Client: My target is a DUF4142 domain-containing protein from Bacteroidota, possibly just one domain of it: MKKITLSSFILASALLFSACNNSQKEDSKELAEEQNEQKFDDTNLEDDTEFAVAAAEGSMLEVKLGELAQTNGAAQSVKDFGKTMVADHSKANEELSALAKQKNITLPMSLSDEKQKDFDKLAEKKGKDFDKDYAAFMVDDHEKDVREFEKTAKDAKDPDIKAWAGGKVSTLQHHLEMAKTVKDGLK

The starting design is an 88-residue minibinder: DEEIKERTLEFLIDLAEYLKENYGEDSDAYGGIVFAIKALAEDEFTPDEVIEFLEAVASTFGNEESPDGDYTVKDAVRDVIEKMKELL

This is the structural model for those sequences.
Amino acid sequence: MKKITLSSFILASALLFSACNNSQKEDSKELAEEQNEQKFDDTNLEDDTEFAVAAAEGSMLEVKLGELAQTNGAAQSVKDFGKTMVADHSKANEELSALAKQKNITLPMSLSDEKQKDFDKLAEKKGKDFDKDYAAFMVDDHEKDVREFEKTAKDAKDPDIKAWAGGKVSTLQHHLEMAKTVKDGLK
Amino acid sequence: DEEIKERTLEFLIDLAEYLKENYGEDSDAYGGIVFAIKALAEDEFTPDEVIEFLEAVASTFGNEESPDGDYTVKDAVRDVIEKMKELL
């Protein structure tokens, strides 16, 4: 009598369901990256798609934080900066969405877990505490954006992505200077 | 070569002034040329990398007609590319 055969079959089935279930719990960024990996596998466009996903998520966060700054900020300079972030990054996000659609690149539809945590930390704050942390966050965030867009303008293989990234560097540099000015004014 | 860099910067500055005058400071083509000037001046781009970037600008933004209708963003950018290729 082979009593072990039935137990082995049930155990194997349980492991398969567990593995599938765990692998399907992804945030929006991870889902977009998985789809692009399949679409662009072994192409020279993989880095271009990674840039597009990162840029789209970054713009979503900056729009949401800019809206938050207009409600939770105390300094008028913070509120005005937040308004500029909403306007400029919403426009950039629309441009990127149109470009990604033309290129068959999947973009995230919501913030990753990581970016949602960044938002939630700032959303807990109001007044001077919000102003300080928001301004500092936006300096660091735009320093990273400038470097990533400059790198993409140099290294991208898709000419539309390359030109779009390079065309945005001046705006991002200006945003960085504005963020530094706001931060220094809060002393 | 330092002379090639200086000549290339002159071409890019002239192009940026042309794009600003005809298309405005908020145009993506102008923003791209301002970036290329900075990247070359700071040695982040070589002249060959500037050419590659300008070809992308011409491809992406080149269809915008000038106010005159006969001389496009593509024409202006490609004139600079050709001048740079003669230096190299």

What is the site like?

Consultant: It is a helical surface where the target's Ala153, Pro159, Ala163 and Gly166 lie among charged residues such as Glu150, Lys154, Asp160 and Lys162. The binder covers it with helices 2 and 3 and the loop between them. Every structure and outcome here comes from computation, and none from measurement.

Client: What does E49I+F53H do to the starting design?

Consultant: Predicted affinity falls sharply. Originally, binder Glu49 forms a salt bridge with target Lys154, and binder Phe53 rests on the target's Ala153, Lys162 and Gly166. With both helix 3 residues changed, the binder cannot be placed reliably, and neither change can be singled out. The start remains the incumbent, the best design so far.

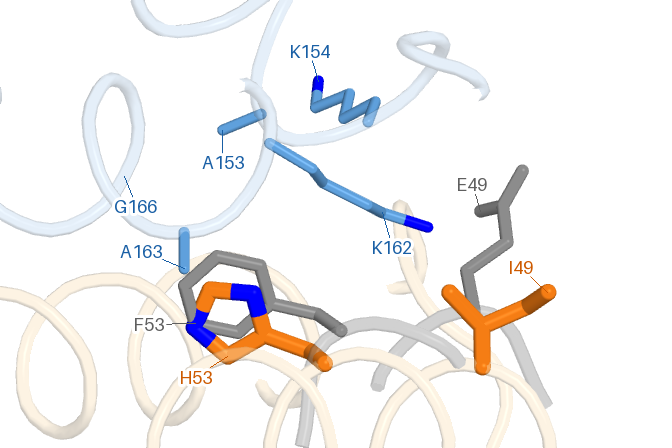
E49I+F53H near target Ala153, Lys154, Lys162 and Gly166, with old side chains gray, new ones orange and target residues blue. The close-ups each come from a single predicted structure, whose polar contacts are dashed; only those that persist from model to model count as bonds in the text.

Client: And A56S, also in helix 3?

Consultant: Predicted binding is essentially unchanged. Serine sits against the target's Pro159 and Lys162 as alanine does, probably because it is nearly as small. The incumbent keeps Ala56.

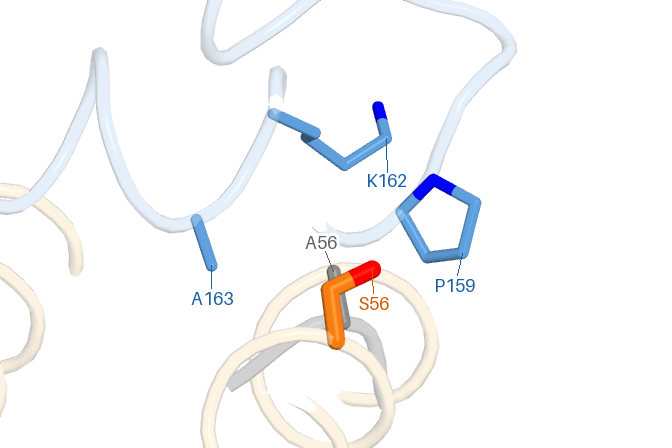
A56S beside target Pro159, Lys162 and Ala163.

Client: How about F45K+F53P?

Consultant: That pair is expected to hurt badly, and no trustworthy arrangement emerges. It removes the binder's loop Phe45, which leans on target Lys154, along with the Phe53 ring. Lysine could repel Lys154 and proline could distort helix 3, but their effects cannot be separated.

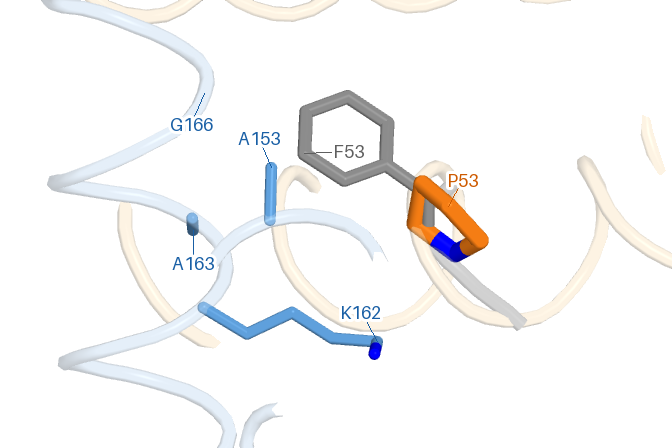
F53P laid onto the earlier design's pose, near target Ala153, Lys162 and Gly166.

Client: What happens with G32Q?

Consultant: Predicted affinity decreases greatly. Gly32, in binder helix 2, only grazes the target's Gly166 and Gly167. With glutamine the binder sits differently, contacting target Leu31 and Met109 and hydrogen-bonding to target Gln35. The original fit probably leaves no room for so long a side chain.

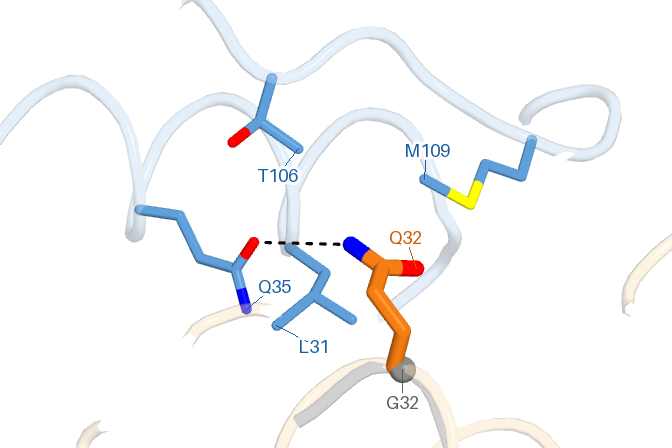
G32Q with the old binder laid onto the new pose, near target Leu31, Gln35 and Met109.

Client: What about A56D+S59E?

Consultant: Predicted binding is much reduced. Binder Asp56 keeps the contact with target Pro159 but not Lys162, and binder Glu52 loses Lys162 too. Binder position 59 has no lasting contact as either serine or glutamate. This design alone cannot apportion the loss.

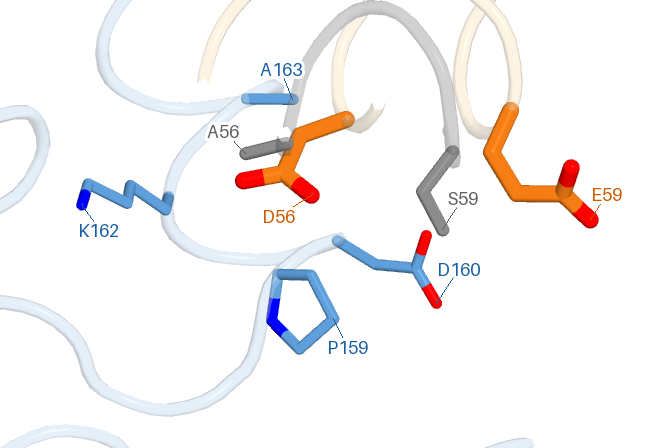
A56D+S59E with target Pro159, Asp160 and Lys162.

Client: And A56E alone?

Consultant: It is predicted to be very harmful. Glutamate still touches the target's Pro159 and Lys162, but binder Glu52 comes off Lys162 and binder Phe53 off target Gly166. I infer that a larger, charged side chain unsettles its neighbors' packing.

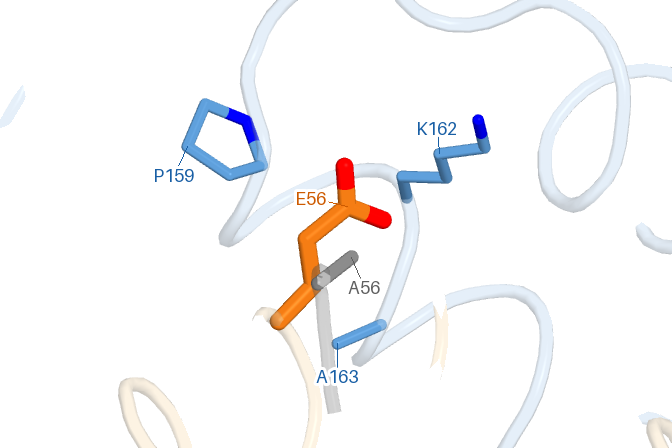
A56E against target Pro159, Lys162 and Ala163.

Client: What does the charge reversal E52R do?

Consultant: Predicted affinity falls. Glu52, in binder helix 3, lies against target Lys162, whereas arginine finds no stable partner. A positive charge is plausibly unwelcome beside that lysine.

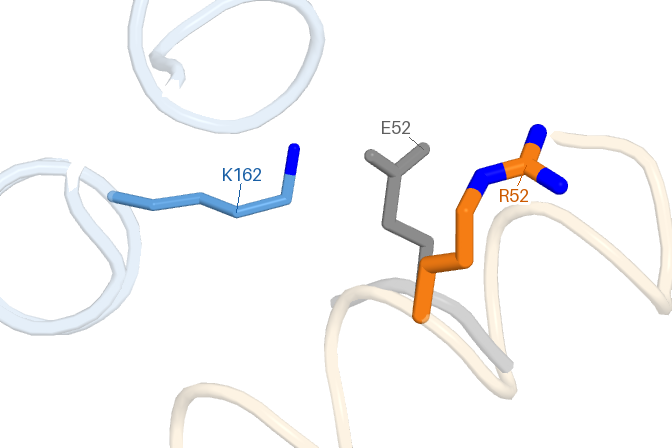
E52R near target Lys162.

Client: And the same reversal in E49R?

Consultant: It is expected to hurt. The salt bridge from this position to target Lys154 gives way to a hydrogen bond with that residue's backbone, and the arginine sits near the like charge of target Lys162. Binder Glu44 picks up a salt bridge to Lys154, apparently without making up the difference.

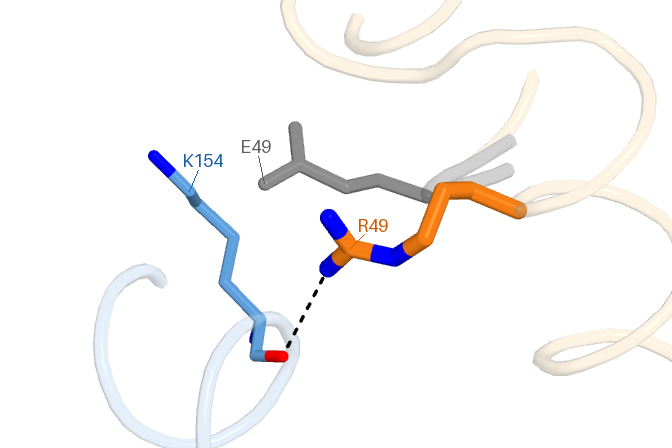
E49R beside target Lys154.

Client: How does F53D fare?

Consultant: Predicted affinity falls steeply, and the binder has no dependable placement. This isolates binder Phe53. Its broad ring probably suits the shallow surface at target Ala153 and Gly166, which a short, charged aspartate cannot cover.

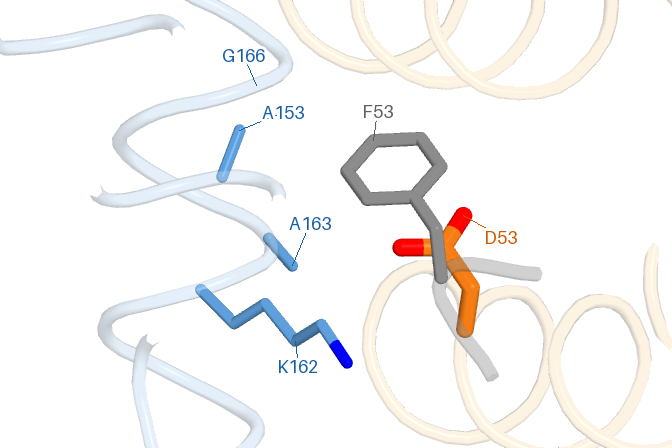
F53D with target Ala153, Lys162, Ala163 and Gly166.

Client: What about F35Q, in helix 2?

Consultant: Predicted binding is greatly reduced. Binder Phe35 spans the target's Glu150, Ala153, Gly166 and Val169, while glutamine retains only Gly166 and Val169. Binder Phe53 also loses Gly166, suggesting that the rings work as one nonpolar patch.

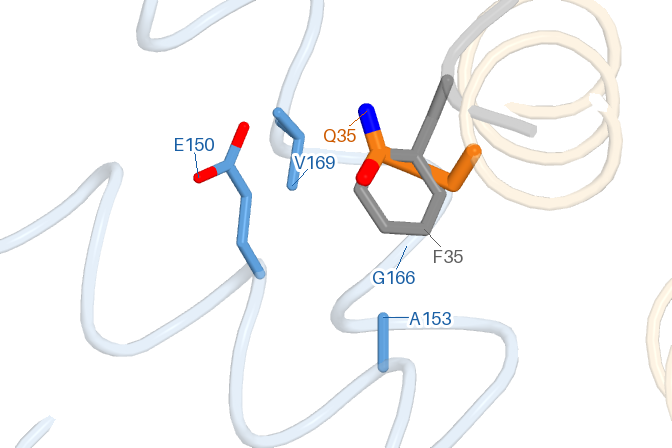
F35Q among target Glu150, Ala153, Gly166 and Val169.

Client: What does A56D do without S59E?

Consultant: Predicted affinity decreases, though less than with the pair. Aspartate again holds target Pro159 and loses Lys162, consistent with a preference for something small and neutral. The comparison suggests that S59E adds a cost in the pair, although its contacts do not show why.

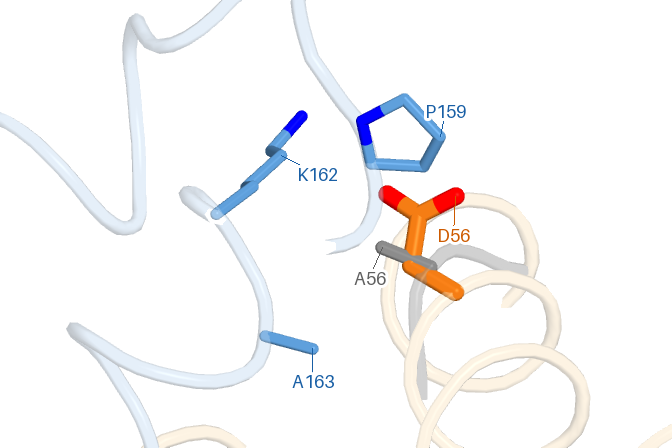
A56D near target Pro159, Lys162 and Ala163.

Client: And F35K?

Consultant: This change is predicted to be severely harmful. No reliable complex appears, so there are no new contacts to read. Like glutamine, lysine probably cannot replace the ring's flat, nonpolar face over target Ala153, Gly166 and Val169.

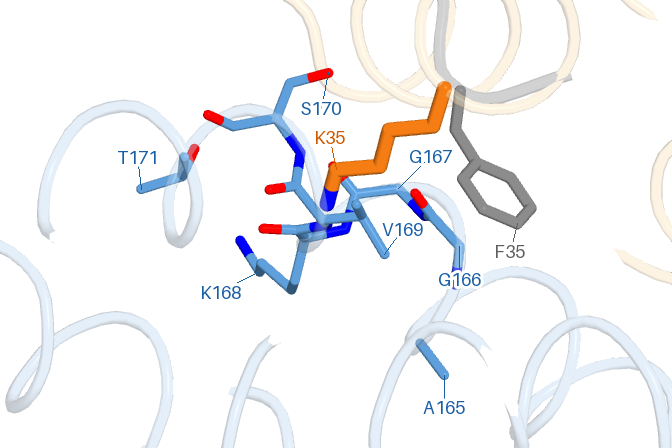
F35K laid onto the earlier design's pose, along target Ala165 through Thr171.

Client: How about E44L+A56M?

Consultant: There is a large fall in predicted affinity. The binder's loop Leu44 keeps the backbone hydrogen bond to target Lys154, and its Met56 still meets target Pro159 and Lys162, but its Glu52 loses Lys162. Crowding by methionine would fit the other changes at position 56, though E44L may contribute. The start is still the incumbent.

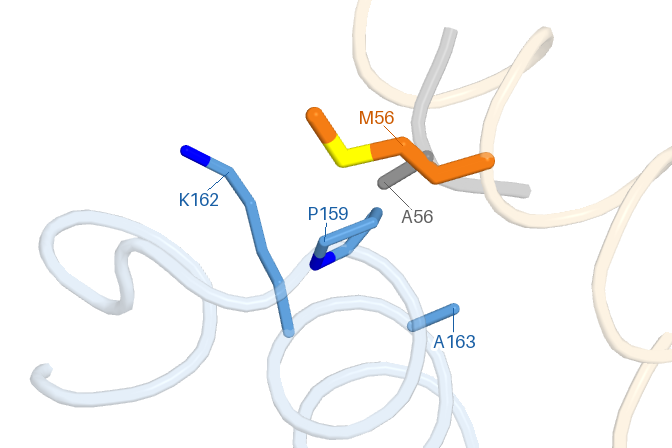
A56M beside target Pro159, Lys162 and Ala163.

Client: What does D28I do?

Consultant: Predicted affinity rises sharply. Asp28, in binder helix 2, forms a salt bridge with target Lys168 but sits near the like charge of target Glu95. Isoleucine instead nestles against the target's Glu95, Trp164 and Gly167. Less repulsion and more nonpolar contact probably outweigh the lost bridge. This design becomes the incumbent.

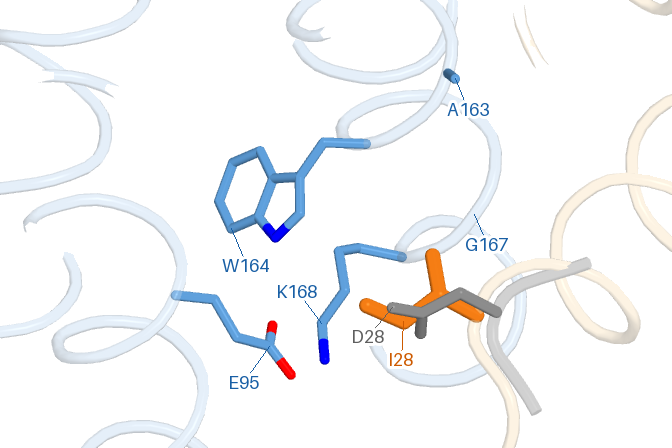
D28I among target Glu95, Trp164, Gly167 and Lys168.

Client: And T60Y+E64F on top of that?

Consultant: Predicted binding is improved. In helix 3, binder Thr60 touches target Asp160 and Ala163, hydrogen-bonding to Asp160 and the Pro159 backbone. Tyrosine extends the packing to target Leu99 and Trp164 and has a backbone hydrogen bond to Asp160. Binder Glu64 has no regular partner, whereas phenylalanine reaches the target's Leu99, Gln102 and Asp160.

Elsewhere, binder Asp26 gains a salt bridge to target Lys91 and binder Asn63 a hydrogen bond to Asp160, while some contacts go, including that of binder Phe61 with Ala163. Covering more nonpolar surface is the likely benefit, but neither ring can take sole credit. Both join D28I in the incumbent.

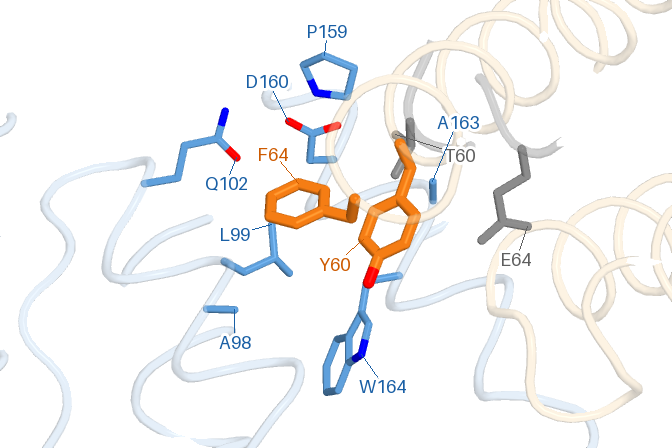
T60Y+E64F with target Leu99, Gln102, Asp160 and Trp164.

Client: What about K38Q?

Consultant: It is predicted to be harmless, with no clear gain. Lys38, in binder helix 2, pairs with target Glu150 in the starting design but has no persistent contact in the incumbent. Glutamine only brushes target Glu150 and Gln173, so little seems at stake. Lys38 stays.

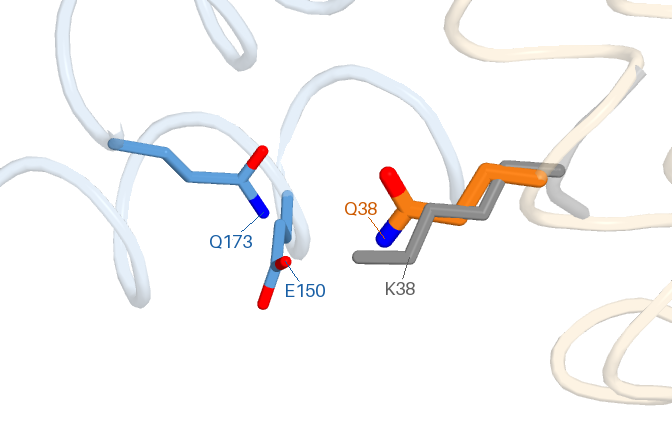
K38Q near target Glu150 and Gln173.

Client: How does N63Q fare?

Consultant: Predicted affinity decreases. Glutamine keeps the hydrogen bond to target Asp160 and adds one to Gln102, and binder contacts with target Glu150 return. However, binder Asp26 loses its salt bridge, and binder Ile28 leaves target Glu95 and Lys168. The longer side chain may shift the binder at their expense.

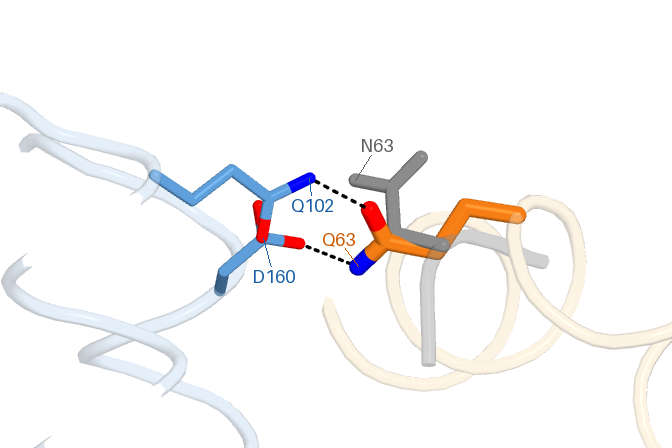
N63Q beside target Gln102 and Asp160.

Client: And D26A?

Consultant: That is expected to hurt. The binder's loop Asp26 engages target Lys91 through packing, a backbone hydrogen bond and a salt bridge. Alanine hardly reaches the lysine, which probably explains the loss.

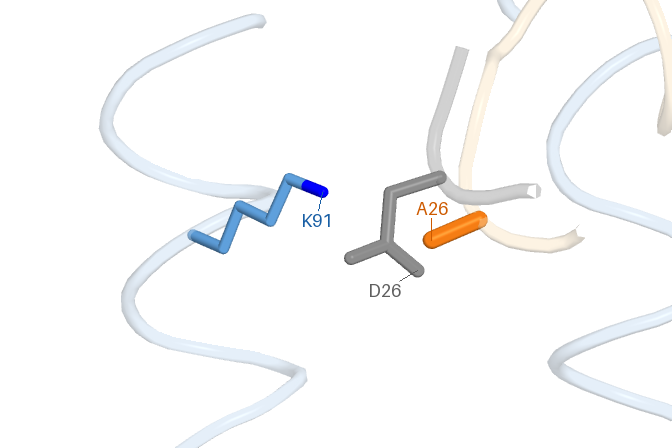
D26A near target Lys91.

Client: Which design is best overall?

Consultant: The one carrying D28I+T60Y+E64F. Its predicted binding is greatly improved over the start, and its interface is modelled with confidence: DEEIKERTLEFLIDLAEYLKENYGEDSIAYGGIVFAIKALAEDEFTPDEVIEFLEAVASYFGNFESPDGDYTVKDAVRDVIEKMKELL

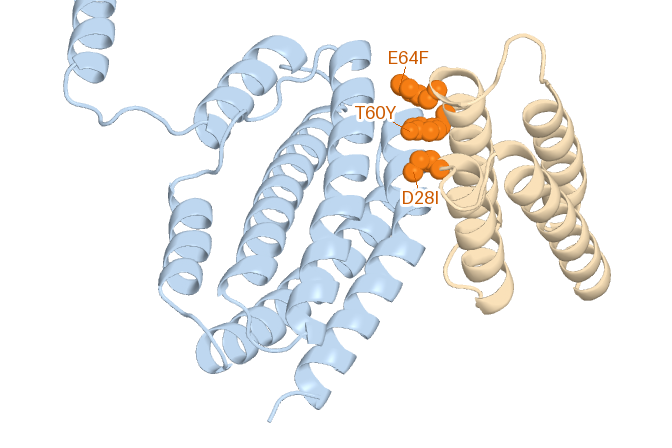
The whole final complex, with the target pale blue, the binder pale orange and the side chains of D28I+T60Y+E64F as orange spheres.

Client: So what does this target want from a binder?

Consultant: The predictions favor broad nonpolar coverage. The binder's Phe35 and Phe53 lie over target Ala153 and Gly166, its Ile28 meets target Trp164, and its Tyr60 and Phe64, supported only as a pair, extend to target Leu99. Around them, the favored residues are acidic Asp26, Glu49 and Glu52, facing the target's Lys91, Lys154 and Lys162 respectively, and Asn63, hydrogen-bonding to target Asp160. Close approaches seem to need small side chains: glycine at binder position 32, and alanine or serine at 56.

The predictions argue against polar or charged replacements for binder Phe35 and Phe53, bulk at 32, acidic or long side chains at 56, and positive charge at 49 or 52. An extra hydrogen bond, as with Gln63, is not expected to help when it comes with weaker contacts at binder positions 26 and 28.